# Gripping ParE: changes to a minibinder, one candidate at a time

The target is plasmid stabilization system protein ParE from Verrucomicrobiota.

Target sequence: MTAKLILTPEARADIAQAAAWYRERSIFAAEQFLLAVGVVFARIEAQPTSQVVIDIETGVRRALLRKFPHRVLYLIDGEQLVVFAVIHHGRDRPAWRERLE

Starting binder, a minibinder: ESPMTLEEGIERLERERSENQDELVDFSLSELLRKVREEAEEEGEEELVFESEEEFYEYLRKSKFRGLYVLYRALANQ

Modelled complex:
């Protein structure tokens, strides 16, 4: 069975907040950001274990968006790929660990 | 197996959008679907028929909209 990618409420909010920020500047940028998120999600689904592990204790993996300063953080939980953060690289320090509780 | 037209594939994605509660994301996704229709018209592809949903997804994946389907699906999942 192919692993199913799901988004936590926090990851959904991350995507919405970033898209809104880009739309205030350029509708095109917001669209490109959303497509970039989708491309990263497709990459994660195709090769879930090929992305770098950034925390050995939790197994959290990180994938980068092209042309945007955001990171996608996810876990492999059985048959699910749980994306729990889509955050600006300058804001990912320790806040994301609280999402794993 | 259920063949589908390009328009039917787009309409399926639009229906899945109803599970996304963020209006700004929803608006941007709607604009992207409009651009899929426009691109298909420019390329003479608005009458394409796909043998399956997977063929429609491959069509999108080979286009400049290649993240669109996966994002829609991810937003629809709980």
């Amino acid at each position: 069975m192919t692993a199913k990618l799901i988004l936590t409420p926090e990851a959904r909010a991350d995507i919405a907040q970033a898209a809104a920020w880009y739309r205030e500047r350029s509708i095109f940028a917001a669209e490109q950001f959303l497509l970039a998120v989708g491309v990263v999600f497709a990459r994660i689904e195709a090769q879930p274990t090929s992305q770098v592990v950034i925390d050995i204790e939790t197994g959290v993996r990180r994938a980068l968006l092209r042309k945007f300063p955001h990171r996608v953080l996810y876990l492999i939980d059985g048959e699910q790929l749980v994306v729990f953060a889509v955050i600006h690289h300058g804001r990912d320090r320790p806040a994301w660990r609280e999402r794993l509780e | 197996e259920s063949p589908m037209t390009l328009e039917e594939g787009i309409e399926r994605l639009e229906r899945e959008r109803s599970e996304n509660q963020d209006e700004l994301v929803d608006f941007s996704l709607s604009e992207l679907l409009r651009k899929v229709r426009e691109e298909a018209e420019e390329e003479g592809e608005e009458e394409l028929v796909f043998e399956s949903e997977e063929e429609f997804y491959e069509y999108l994946r080979k286009s400049k909209f290649r993240g669109l389907y996966v994002l829609y699906r991810a937003l629809a999942n709980q």

Everything said here about structure and binding comes from computer prediction; nothing was measured.

## L68I + L71V

Consider L68I + L71V, two changes in the binder's helix 4. Do they raise, lower or preserve predicted binding to the target?

They lower it, by a large predicted margin, so the template (the best design so far, here the starting one) stays as it is. Binder Leu71 packs against target Leu34 and Phe41; Val71 touches Val37 instead. Position 68 has only faint contact either way. The shorter Val71 probably fills the greasy patch less well, though the whole binder also shifts, and the two changes are not separated.

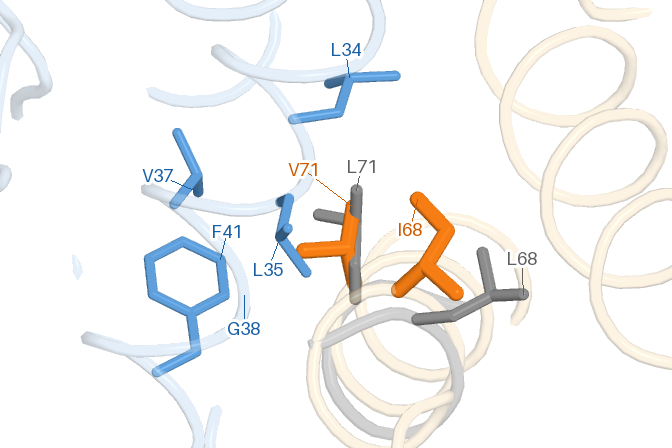
Close-up of L71V and L68I, with the old side chains gray, the new ones orange and target residues Leu34, Leu35, Val37, Gly38 and Phe41 blue. Throughout, dashed lines are the polar contacts of just the one model drawn; the text goes by what most predictions agree on, which may be fewer bonds.

## F65Y + N77W

In terms of predicted binding, is the F65Y + N77W variant an improvement or a regression over the template?

A regression, and the template is kept. In the binder's C-terminal loop, Asn77 packs on target Lys4, and its side chain hydrogen-bonds to the backbone of target Leu5. Trp77 still packs on Lys4 but loses that bond, as well as its own backbone's bond to target Arg12. Tyr65, in another loop, gives up a marginal contact with target Leu35. The likely cost is Asn77's polar side chain, which Trp cannot replace like for like.

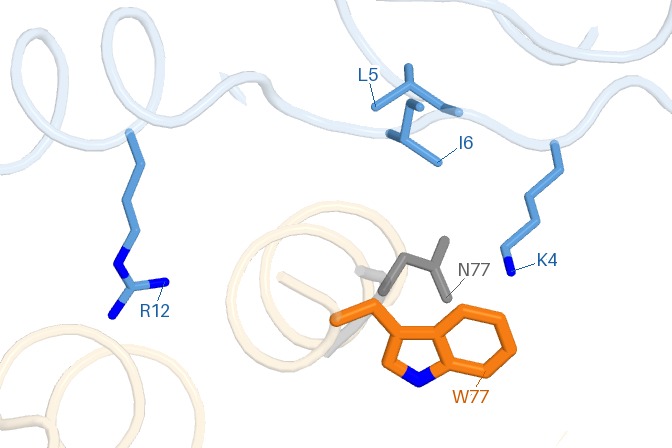
Close-up of N77W, with target residues Lys4, Leu5, Ile6 and Arg12.

## R73Q + Q78N

Would R73Q + Q78N strengthen how the binder is predicted to grip the target?

No, the predicted grip weakens, and neither change is carried forward. On helix 4, binder Arg73 forms a salt bridge with target Glu45; the uncharged Gln73 makes no lasting contact. At the chain's end, Asn78 does gain something: its side chain hydrogen-bonds to the backbone of target Leu7 and packs there. The lost charge pairing probably outweighs this, but the binder also shifts, so the inference is tentative.

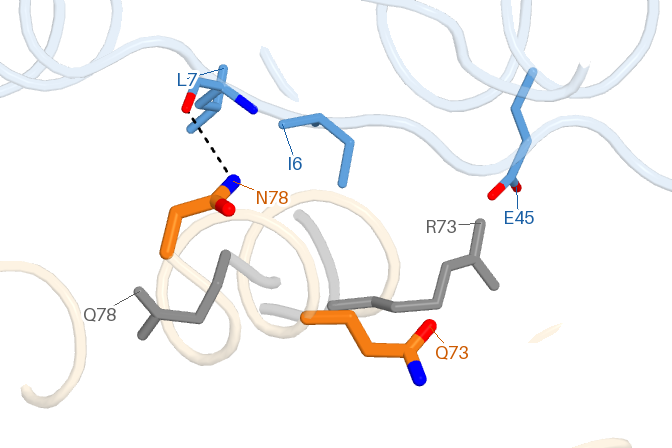
Close-up of Q78N and R73Q, with target residues Ile6, Leu7 and Glu45.

## F27Y + K35E

Estimate whether F27Y + K35E, both on helix 2, improves, impairs or maintains binding.

It likely impairs binding, and badly, so the template is unchanged. Tyr27 packs on target Leu34, where Phe27 only grazes target Arg23. Meanwhile, binder Lys35 loses its salt bridge with target Glu31, since Glu35 carries the same negative charge as its former partner. That reversal is a plausible cause, although the pair was never split.

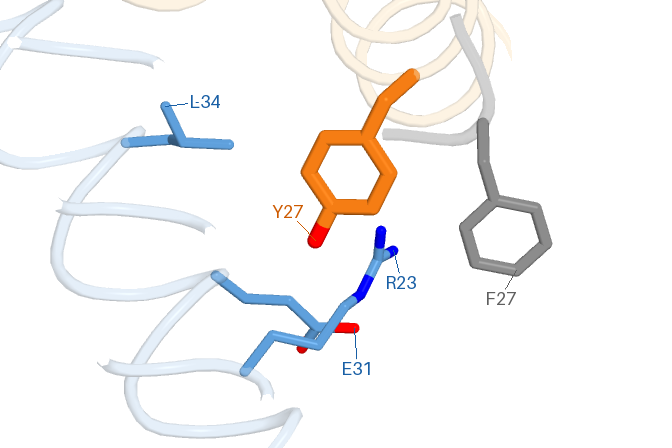
Close-up of F27Y, with the old binder laid onto the new pose and target residues Arg23, Glu31 and Leu34.

## V70T + N77D

I was wondering whether you might tell me if V70T + N77D makes this a weaker binder of the target, as far as prediction goes.

Yes, a much weaker one by prediction, and the template stands. Binder Val70, on helix 4, packs on target Phe41 and Ala42; Thr70 keeps only Phe41. In the loop, Asp77 gains a salt bridge with target Lys4 but loses the side-chain bond to the backbone of Leu5. Thr's polar hydroxyl may suit this greasy spot poorly, though Asp77 could share the blame.

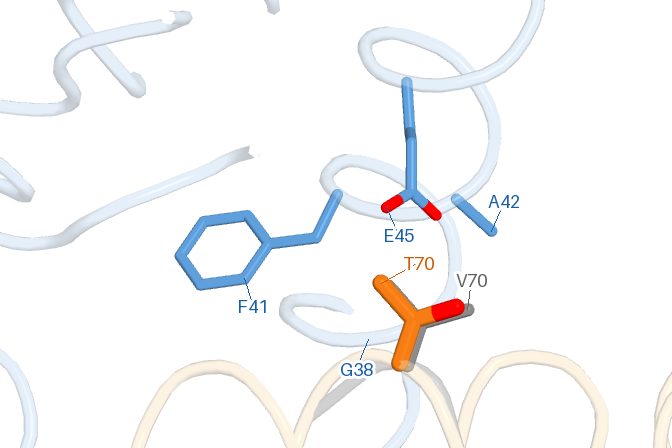
Close-up of V70T, with target residues Gly38, Phe41, Ala42 and Glu45.

## A74E + L75W

Is A74E + L75W something I'd regret ordering, binding-wise?

Probably; predicted binding gets far worse, and both changes are dropped. Binder Ala74 nestles against target Leu7 and Phe41, Leu75 packs on Leu7, and the backbone of each hydrogen-bonds to target Arg12. With Glu74 and Trp75, the model cannot place the binder reliably, so no new contacts can be read. Two larger side chains, one of them charged, probably don't fit where small and greasy ones sat.

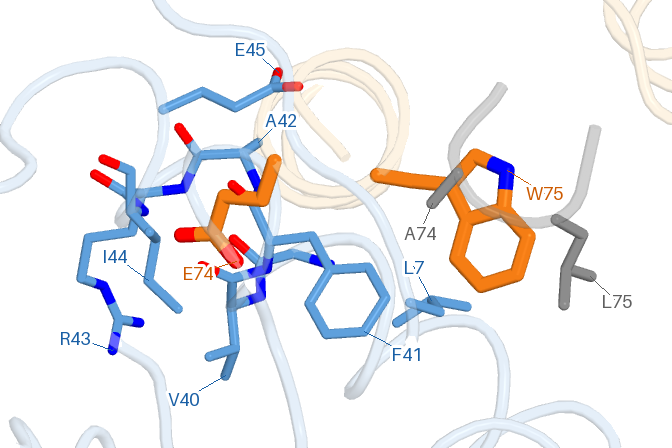
Close-up of A74E and L75W, with the variant laid onto the earlier design's pose and target residues Leu7, Val39, Val40, Phe41, Ala42, Arg43, Ile44 and Glu45.

## K35N + V70I

Consider K35N + V70I. Does it raise, lower or preserve predicted binding?

It roughly preserves it, and with no predicted gain the template is not replaced. Asn35 loses the salt bridge that binder Lys35 makes with target Glu31. Ile70 still packs on target Ala42, swapping Phe41 for Glu45. Ile is as greasy as Val, which may be why position 70 tolerates it. The binder shifts too: its Asp22 trades packing on target Ala16 for a salt bridge with Arg12. A similar shift accompanies L68I + L71V and R73Q + Q78N, so the shift alone need not spoil a design.

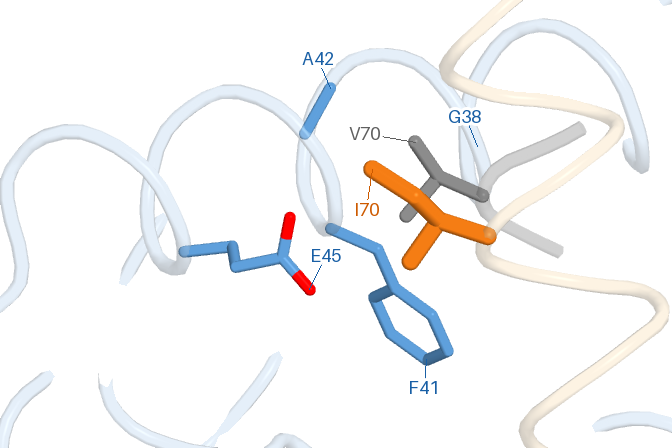
Close-up of V70I, with target residues Gly38, Phe41, Ala42 and Glu45.

## F27W + L71M

In terms of predicted binding, is the F27W + L71M variant an improvement or a regression over the template?

A regression, so Phe27 and Leu71 remain. Yet the contacts grow: Trp27 packs on target Ala19, Arg23, Ala30 and Leu34, while Met71 keeps Leu34 and Phe41 and adds Val37 and Gly38. These contacts don't explain the result. The binder shifts again, and more touching evidently need not mean a better prediction.

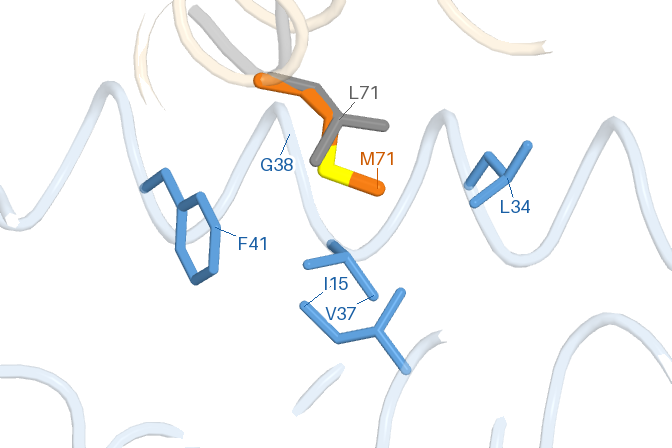
Close-up of L71M, with target residues Ile15, Leu34, Val37, Gly38 and Phe41.

## L75V + N77S

Would L75V + N77S strengthen the predicted grip on the target?

No, it weakens it, and the template carries on unaltered. Val75 keeps its backbone hydrogen bond to target Arg12 but no longer packs on Leu7. Ser77 loses everything Asn77 had: the packing on target Lys4 and the bonds to Leu5 and Arg12. Both new side chains are smaller, which probably leaves them short of their old partners.

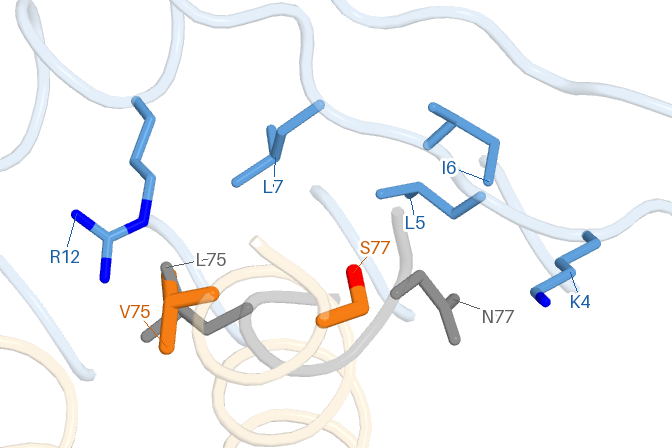
Close-up of L75V and N77S, with target residues Lys4, Leu5, Ile6, Leu7 and Arg12.

## F27R + A76S

Estimate whether F27R + A76S improves, impairs or maintains binding.

It likely improves binding, so Arg27 and Ser76 both enter the template. Phe27 only brushes target Arg23; Arg27 packs against it, despite the two like charges sitting close together. Ser76, on helix 4, touches target Arg12 as faintly as Ala76 did. Some contacts even vanish, including binder Val25's packing on target Leu34. The contacts don't clearly account for the gain, nor show which change earned it.

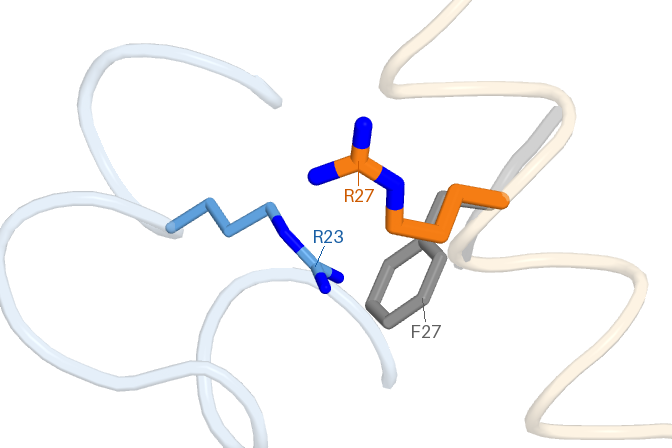
Close-up of F27R, with target residue Arg23.

## G9A + L24F

I was wondering whether you might tell me if G9A + L24F makes this a weaker binder, by prediction.

Not weaker; stronger, in fact, and the template now takes on Ala9 and Phe24. Position 9, on helix 1, touches nothing on the target before or after. On helix 2, Phe24 packs on target Ala20 and Arg23, just as Leu24 did. The broader, aromatic Phe may cover these neighbors better, but a contribution from Ala9 can't be excluded.

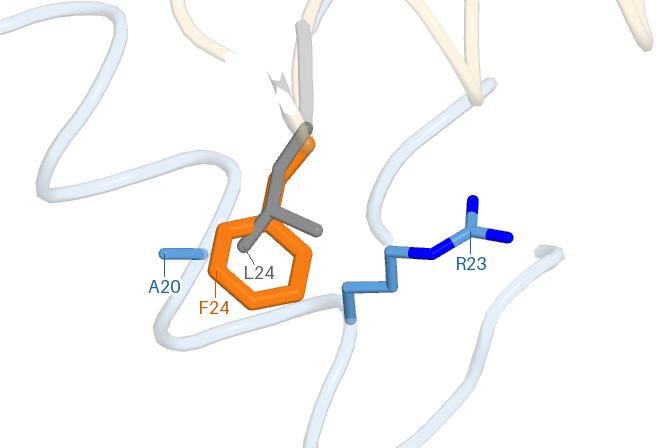
Close-up of L24F, with target residues Ala20 and Arg23.

## F24L + S28V

Is F24L + S28V something I'd regret ordering, binding-wise?

Probably; predicted binding gets worse, and Phe24 and Ser28 stay. The binder shifts, and Leu24 packs on target Ile15, Ala16 and Leu34 rather than Ala20 and Arg23. Ser28 hydrogen-bonds to target Arg23; Val28 cannot do so through its side chain and packs on Leu34 instead. Binder Glu31 also loses its salt bridge with Arg23. Losing polar partners for Arg23 is a likely cost.

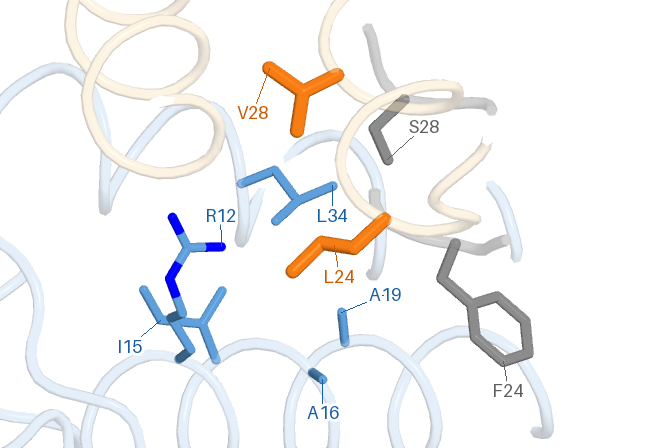
Close-up of F24L and S28V, with the old binder laid onto the new pose and target residues Arg12, Ile15, Ala16, Ala19 and Leu34.

## S28L + K35E

Consider S28L + K35E. Does it raise, lower or preserve predicted binding?

It lowers it sharply, and the template is untouched. Leu28 swaps the hydrogen bond to target Arg23 for packing on Leu34. Glu35 swaps a salt bridge with target Glu31 for a like charge beside it, which probably repels. The binder shifts as well, taking Phe24 off Ala20 and Arg23. The two changes can't be weighed separately.

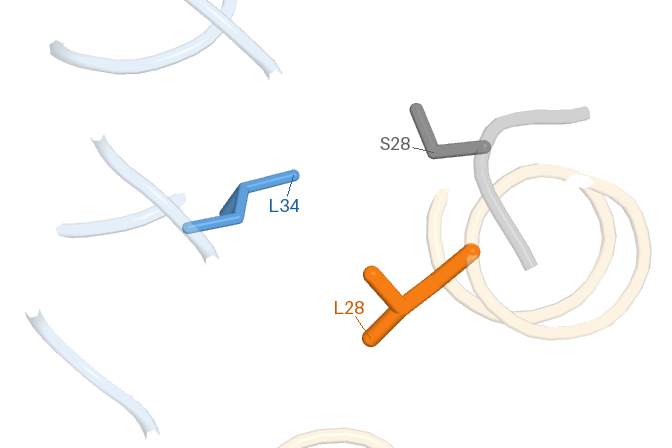
Close-up of S28L, with the old binder laid onto the new pose and target residue Leu34.

## E31I + Y57H

In terms of predicted binding, is the E31I + Y57H variant an improvement or a regression over the template?

A severe regression, so neither change is kept. Binder Glu31, on helix 2, forms a salt bridge with target Arg23, although target Glu31 sits nearby with a like charge. Ile31 removes that tension but also the bridge, and packs on target Glu31. On helix 3, His57 loses a faint touch on target Ala42. The missing charge pair is the likelier cause.

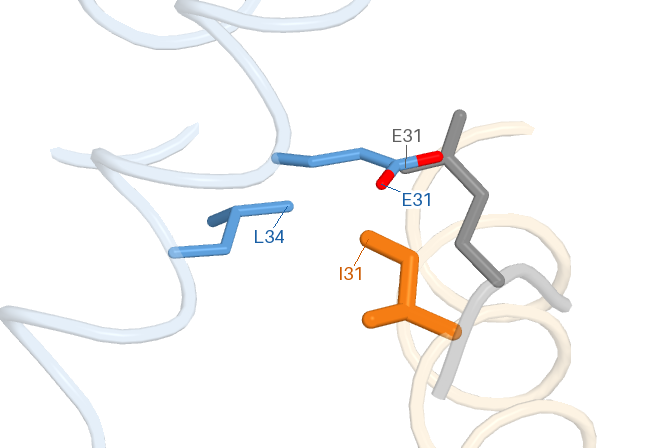
Close-up of E31I, with the old binder laid onto the new pose and target residues Glu31 and Leu34.

## E31I + V70A

Would E31I + V70A strengthen the predicted grip?

No, it weakens it greatly, and the template holds. Ile31 again gives up the salt bridge with target Arg23. Ala70 still packs on target Phe41 and Ala42, but its smaller side chain offers less greasy surface. Either loss could contribute, and the binder shifts besides.

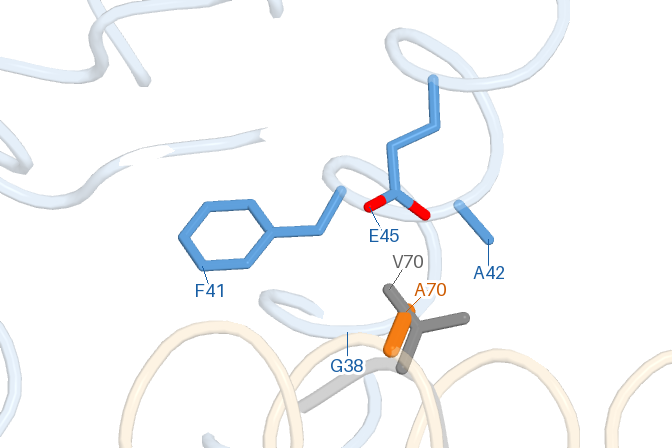
Close-up of V70A, with target residues Gly38, Phe41, Ala42 and Glu45.

## F24L + R61Y

Estimate whether F24L + R61Y improves, impairs or maintains binding.

It likely impairs binding, and heavily, so Phe24 and Arg61 remain. Leu24 moves onto target Ile15 and Ala16, leaving Ala20 and Arg23. Tyr61, on helix 3, gains a hydrogen bond to target Glu45 where Arg61 had no lasting contact. That gain evidently doesn't compensate. Losing Phe24's aromatic bulk may matter, but R61Y is not cleared.

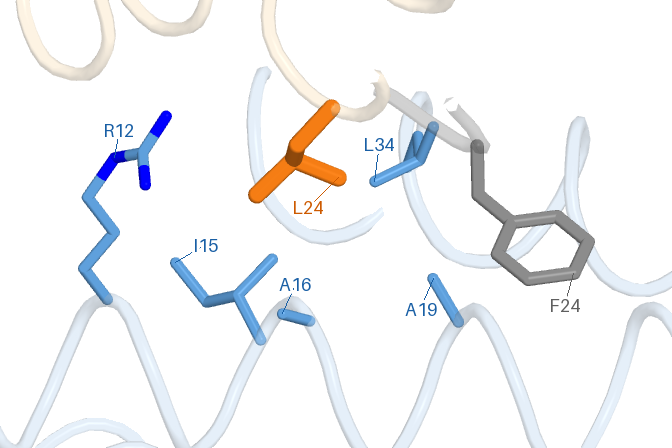
Close-up of F24L, with the old binder laid onto the new pose and target residues Arg12, Ile15, Ala16, Ala19 and Leu34.

## S18E + K62R

I was wondering whether you might tell me if S18E + K62R makes this a weaker binder, by prediction.

Yes, a weaker one, and the template keeps Ser18 and Lys62. Neither position, 18 in a loop and 62 on helix 3, has lasting contact with the target before or after. The contacts therefore offer no explanation.

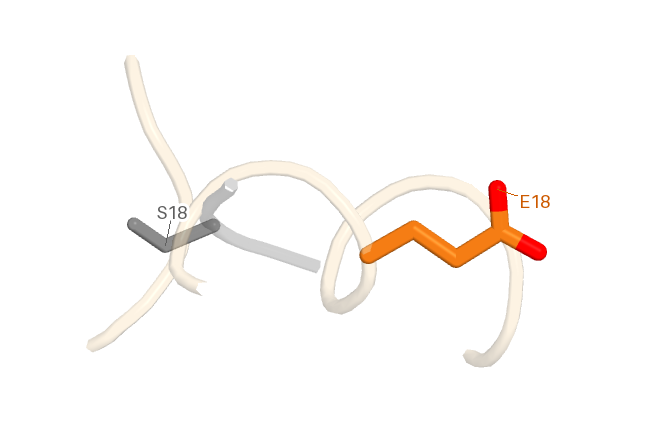
Close-up of S18E, with the old binder laid onto the new pose and no target residue close enough to be drawn.

## The best design and what this target wants

The best design carries G9A, L24F, F27R and A76S, and is predicted to bind better than the starting one.

Final binder: ESPMTLEEAIERLERERSENQDEFVDRSLSELLRKVREEAEEEGEEELVFESEEEFYEYLRKSKFRGLYVLYRALSNQ

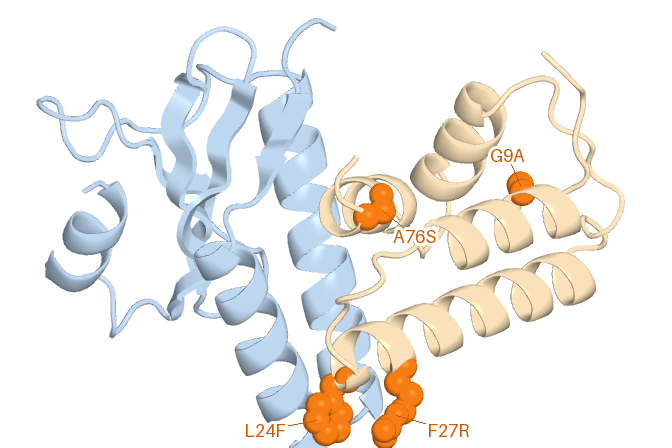
The whole final complex, with the target pale blue, the binder pale orange and the side chains that differ from the start shown as orange spheres.

The predictions favor a binder that presents two helices, greasy where the target is greasy and charged where it is charged.

On helix 4, positions 70, 71, 74 and 75 meet target Leu7, Leu34, Val37, Phe41 and Ala42. They favor Val or Ile at 70, Leu at 71 and 75, and small Ala at 74. Thr or Ala at 70, Val or Met at 71, and bulky replacements at 74 and 75 all appear in weaker candidates. Arg73 suits target Glu45.

On helix 2, the favored set around target Arg23 is Phe24, Ser28 and Glu31, with Arg27 an unexplained but favorable neighbor. Greasy replacements at 28 and 31 accompany losses each time. Lys35 pairs with target Glu31; neutral Asn there came with no overall loss, but Glu did badly both times and is best avoided. In the C-terminal loop, Asn77 is preferred to Trp, Asp or Ser.

Since every candidate joins two changes, these are leanings about positions, not proofs. New contacts alone are a poor guide: several candidates gain them and are still predicted to bind less well.